Client: The target is a cytochrome c domain-containing protein: MSFNHFRLATAAALIVLTGSLPAQAQPAAQLDGKALAFDRSKGNCLTCHEIKGGDSPGSIAPPLNDMKTRFPDRKELTAIIADETVRNPLTVMPPFGRNLILNEKEISAIVDFLYQL

The starting minibinder is: QFKFYFHGDNPEDIAKAIELFKEYLKEQGLENLSPKDYHIALMMFFGVMFAKDEETRESERKDLLEYIEKLKNQ

Modelled complex:
């Protein structure tokens, strides 16, 4: 019975404990675009593209550099990753979105990563 | 395990690798993969065929073989 009257005092201590957590409460669905781009079961971009920070890149396709300058329209780059066969029917780049290899959030995270290159 | 590895990046090697991949799937009993599974496996197969060094090739081969076994057990 005596401990119920001190619960307000412990609320202040809980505020101190949570004061360092606002960023930790955010990441419910934060995707790592770099990890997705390098994941062999997802983006697997390094197999064909040279990417800064990637080991042993393939060279089947152009290097991924200056991507914000080369593709300033985010919707265009998103569409390319989703299905490059629209632009080039002979491409060997998988239609990552159309074939459900990457969902819309995963493509968006990869675009964020590519824009840092 | 695989008959050929490639060191070039020309279109003829890519076309040949696709032919070898289709033969590989047939040998594995995986001729009716969904487009999703087909393209994931194809990119892993390219990783093996076009790897620039043997350490990378062995890592990619391990991933490919694990994925293929997963598909066989579905």
């Amino acid at each position: 019975m005596s401990f119920n009257h001190f619960r307000l005092a412990t609320a202040a201590a809980l505020i101190v404990l949570t004061g360092s957590l606002p960023a930790q409460a955010q990441p419910a669905a934060q995707l790592d675009g770099k990890a997705l781009a390098f994941d062999r079961s997802k983006g697997n971009c390094l197999t064909c593209h040279e990417i800064k920070g990637g080991d042993s890149p393939g060279s089947i396709a152009p290097p991924l550099n200056d991507m914000k300058t080369r593709f300033p329209d985010r919707k265009e780059l998103t569409a390319i990753i989703a299905d490059e066969t629209v632009r080039n029917p002979l491409t060997v780049m998988p239609p990552f979105g159309r074939n459900l290899i990457l969902n819309e959030k995963e493509i968006s995270a990869i675009v964020d990563f590519l824009y840092q290159l | 395990q695989f008959k050929f590895y490639f060191h070039g990046d020309n279109p003829e090697d890519i076309a040949k690798a696709i032919e070898l991949f289709k033969e590989y799937l047939k040998e594995q009993g995986l001729e009716n993969l969904s487009p999703k599974d087909y393209h994931i496996a194809l990119m892993m197969f390219f990783g093996v065929m076009f790897a620039k060094d043997e350490e990378t090739r062995e890592s990619e081969r391990k991933d490919l073989l694990e994925y293929i076994e997963k598909l066989k057990n579905q």

Consultant: All structures here are computed, so every effect on binding is a prediction rather than a measurement.

Client: What does T56M do in the binder's third helix?

Consultant: The mutant ranks worse than the starting design, our reference. T56 rests against target S56 and hydrogen-bonds to it. Methionine keeps the contact but has no hydroxyl for the bond, which may explain the drop. Binder D9 also loses its contacts with target S59 and I60, while binder F46 gains one with I60.

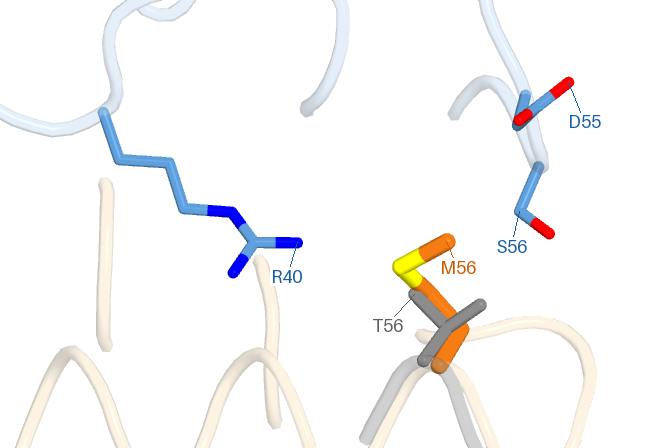
T56M, with the old side chain in gray, the new one in orange, and target R40, D55 and S56 in blue. Here and below, any dashes link polar atoms that lie close in one sampled model; the text follows the consensus of the predictions, so the two can differ.

Client: And K52E, in the loop before that helix?

Consultant: Predicted affinity is lower. K52 only grazes target P57 and S59, and glutamate grazes P57 alone. Binder D9 again loses its contacts, but the local changes are too faint to give a clear cause.

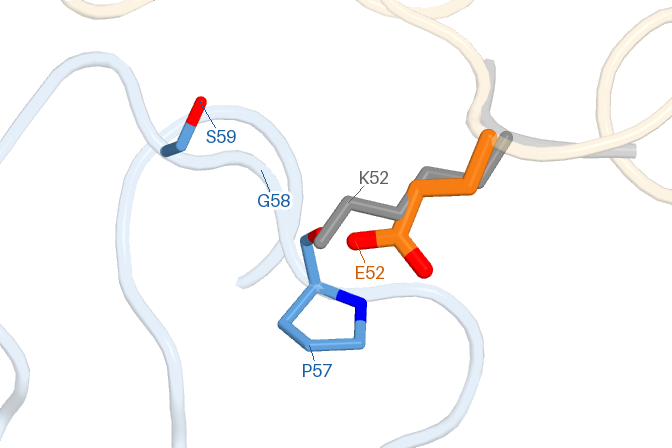
K52E beside target P57, G58 and S59.

Client: How does F46H fare in the second helix?

Consultant: It scores far below the reference. F46 lightly touches target T47 and I60, and the mutant has no reliable bound arrangement to compare with that. Polar histidine may be a poor neighbour for the hydrophobic I60.

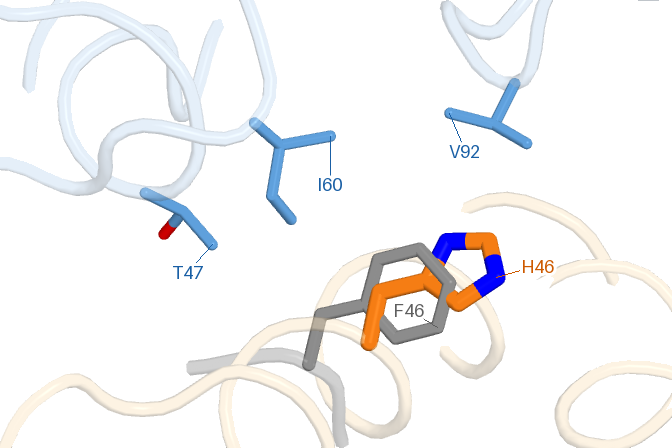
F46H with target T47, I60 and V92.

Client: What about K36Y, earlier in that helix?

Consultant: It is predicted to destabilize the complex greatly. K36 lies against target L100 and I101, presumably using its flexible hydrocarbon stem. A rigid ring may not fit there, though the mutant's placement is too uncertain to tell.

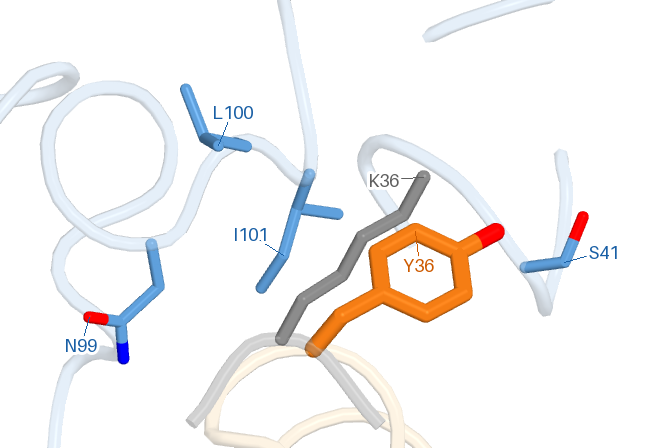
K36Y near target N99, L100 and I101.

Client: What happens with A15K in the first helix?

Consultant: Predicted affinity is about the same. Neither alanine nor lysine makes a lasting contact with the target, and the reference keeps A15.

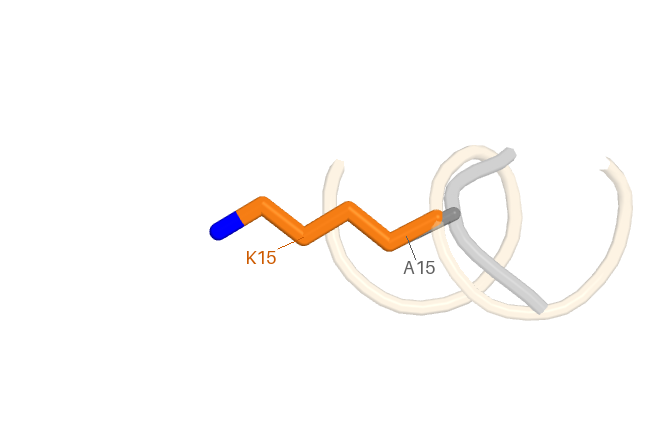
A15K, with no target residue near enough to draw.

Client: And E60D, in the third helix?

Consultant: The modelled interface deteriorates. E60 both lies along target R40 and forms a salt bridge with it. Aspartate, a carbon shorter, keeps the bridge but loses the packing, suggesting that charge alone is not enough here. Elsewhere in the binder, D9 disengages and F46 meets target V92.

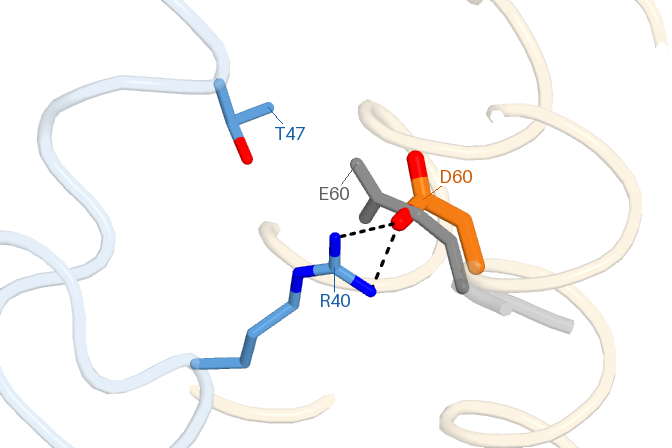
E60D with target R40 and T47.

Client: What does the loop mutation D53H do?

Consultant: It scores below the reference. D53 hydrogen-bonds to target S56, whereas histidine merely leans on it, and binder D9's contacts disappear. As with T56M, this serine seems to prefer a hydrogen-bond partner to simple packing.

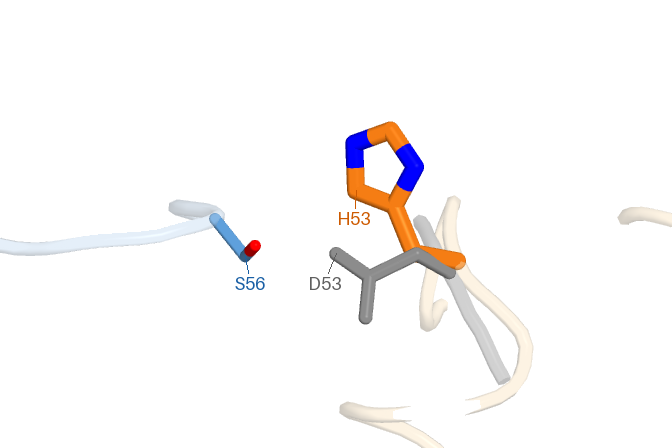
D53H next to target S56.

Client: How about F50Y in the second helix?

Consultant: This mutant ranks worse. Either ring sits against target I60, but binder D53 loses its hydrogen bond to target S56, which binder K52 now touches. The added hydroxyl may suit this nonpolar spot poorly and disturb the adjoining loop.

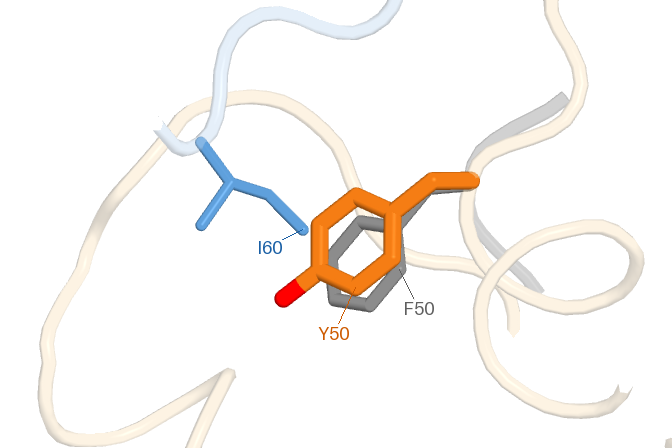
F50Y beside target I60.

Client: Back in that loop, what about K52L?

Consultant: It is predicted to destabilize the complex. Like glutamate, leucine brushes target P57 but no longer target S59, and binder D9 loses its contacts. Since acidic and hydrophobic replacements both fall short, lysine may help position the loop.

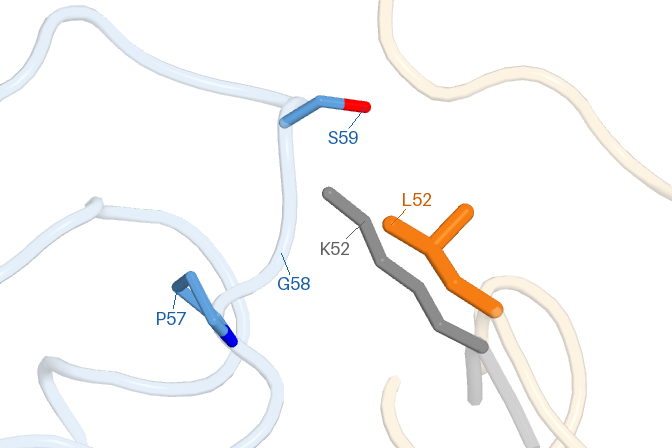
K52L with target P57, G58 and S59.

Client: What does E60Y do in the third helix?

Consultant: The modelled interface improves greatly, and this mutant becomes the reference. Tyrosine gives up the salt bridge but still lies along target R40, and it reaches target T47 for both packing and a hydrogen bond. A broad ring tipped with a hydroxyl probably serves both neighbours. Binder F46 also settles against target I60 and V92. Binder D9's contacts vanish here too, so their loss alone is a weak explanation for the earlier setbacks.

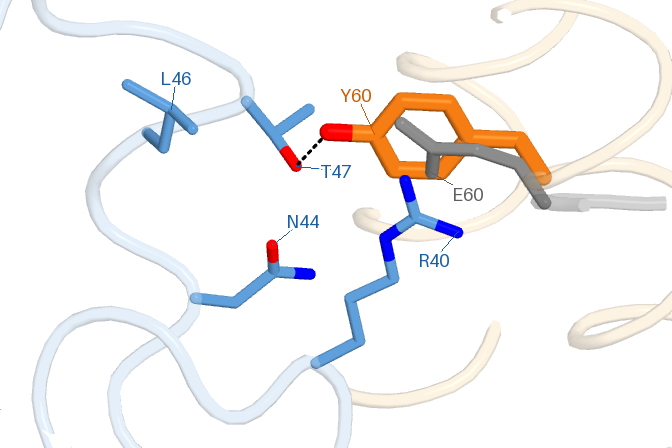
E60Y among target R40, N44, L46 and T47.

Client: With Y60 in place, how does E66Y fare further along the helix?

Consultant: It ranks about level with the new reference. Neither side chain engages the target consistently, so the ring appears to add nothing, and E66 stays.

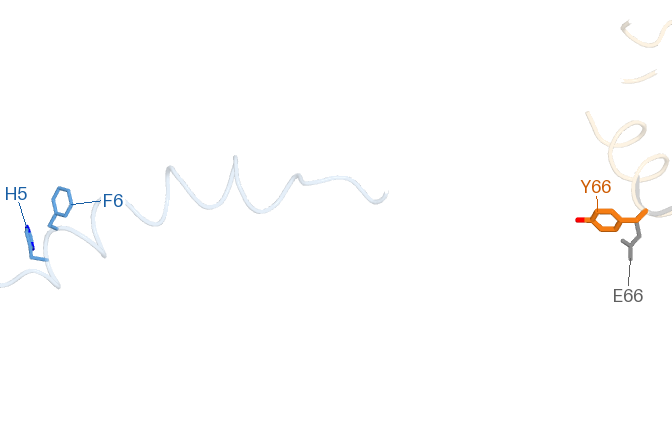
E66Y with target H5 and F6.

Client: And I18V, in the first helix?

Consultant: Predicted affinity is essentially unchanged. I18 just reaches target V92, while the smaller valine has no persistent contact. Binder D9 regains its hydrogen bond to target S59, and binder D9 and I14 meet target I60, with no net benefit. I18 is kept.

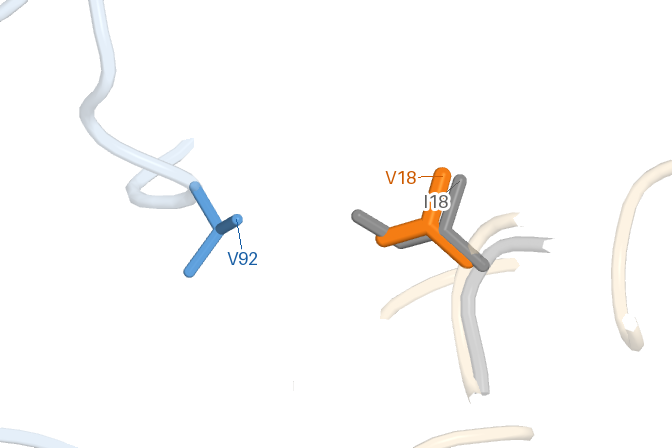
I18V near target V92.

Client: What about M43L in the second helix?

Consultant: Predicted affinity is higher, so L43 joins Y60 in the reference. Methionine contacts target P94, and leucine keeps that contact while adding target N44 and F96. Its branched, nonpolar shape probably fills this site more snugly.

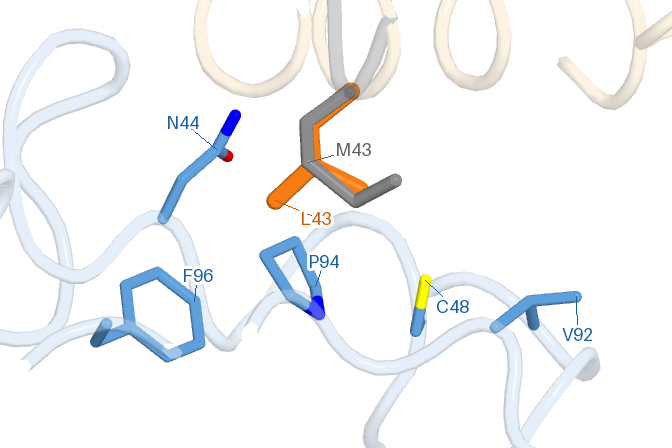
M43L among target N44, P94 and F96.

Client: How does L20E do in the first helix?

Consultant: It ranks far worse. Neither residue holds a contact with the target, though binder M44 leaves target S41 and binder D9 touches target I60. Those shifts hardly explain so large a drop. Leucine may support the binder's own fold, which a charge could upset.

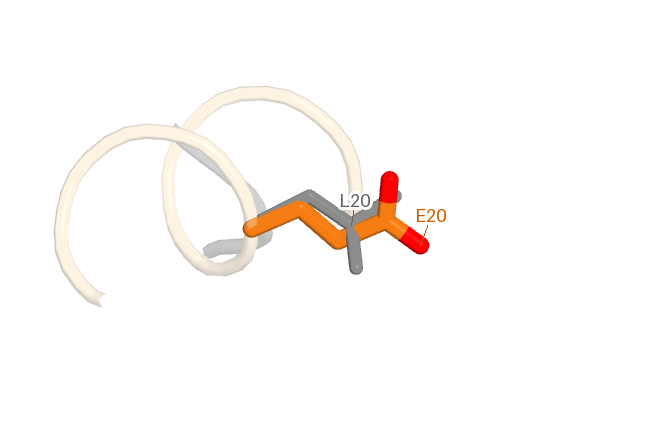
L20E, with no target residue close enough to show.

Client: What happens with Y60D in the third helix?

Consultant: The modelled interface deteriorates sharply. Aspartate forms a salt bridge with target R40 but gives up tyrosine's packing there and all contact with target T47. Binder S59 also stops hydrogen-bonding to R40. Together with E60D and E60Y, this suggests that reach and contact area outweigh charge at this position.

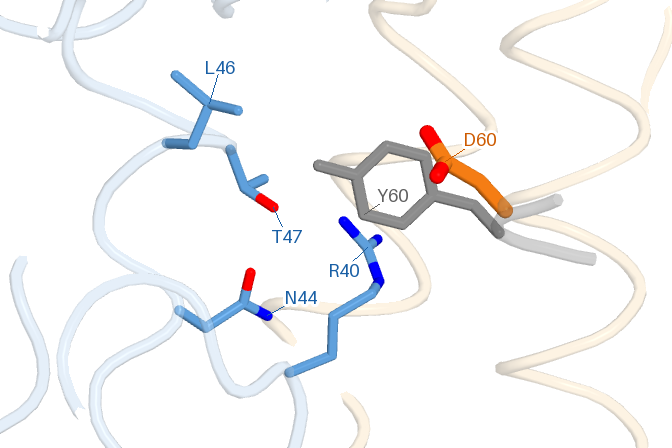
Y60D with target R40, N44, L46 and T47.

Client: And D63W, a turn further along?

Consultant: The mutant scores far below the reference. D63's salt bridge with target R40 gives way to tryptophan packing, and the binder shifts on the target. Binder S59 loses its hydrogen bonding to R40, and binder M44 parts from target S41. Lost charge, added bulk or both could be responsible.

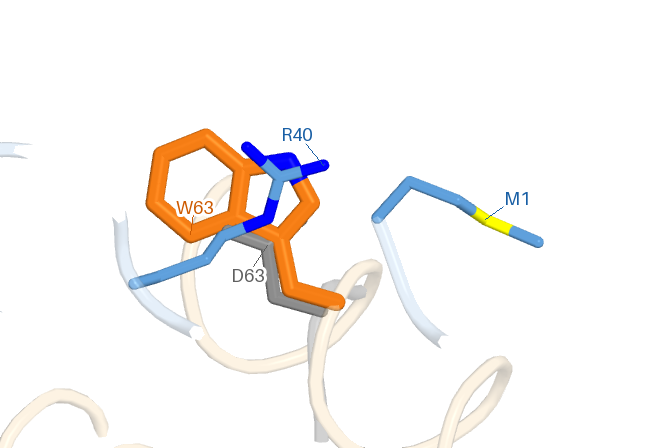
D63W near target M1 and R40.

Client: Which design comes out best overall?

Consultant: E60Y+M43L, which ranks far better than the start and has a confidently modelled interface. Its sequence is: QFKFYFHGDNPEDIAKAIELFKEYLKEQGLENLSPKDYHIALLMFFGVMFAKDEETRESYRKDLLEYIEKLKNQ

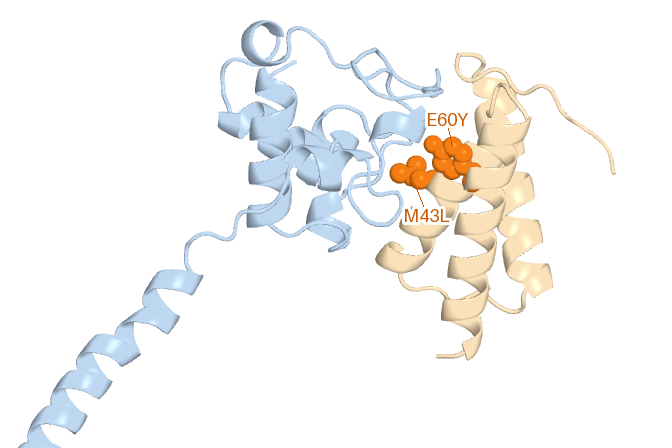
The whole final complex, with the target in pale blue, the binder in pale orange, and the E60Y+M43L side chains as orange spheres.

Client: So what does this target want from a binder?

Consultant: The predictions favor surrounding target R40 with complementary partners from the binder: a small acid at D63, hydrogen bonding from S59, and packing from M44 and Y60, whose hydroxyl-bearing ring also reaches target T47. They also favor branched, hydrophobic leucine at binder position 43, against target N44, P94 and F96.

Binder F46 and F50 cover target I60, with F46 also meeting target V92, and both rank better than the more polar rings tried. Binder K36 lies against target L100 and I101, and binder T56 hydrogen-bonds to target S56. Binder I14, P35, H39 and I40 complete the modelled interface, though no mutant tests them.

The predictions argue against aspartate at binder position 60, bulky rings at 36 or 63, a negative charge at 20, and trading the hydrogen bonds to target S56 for packing alone. They also favor leaving the binder's K52 and D53 loop as it is.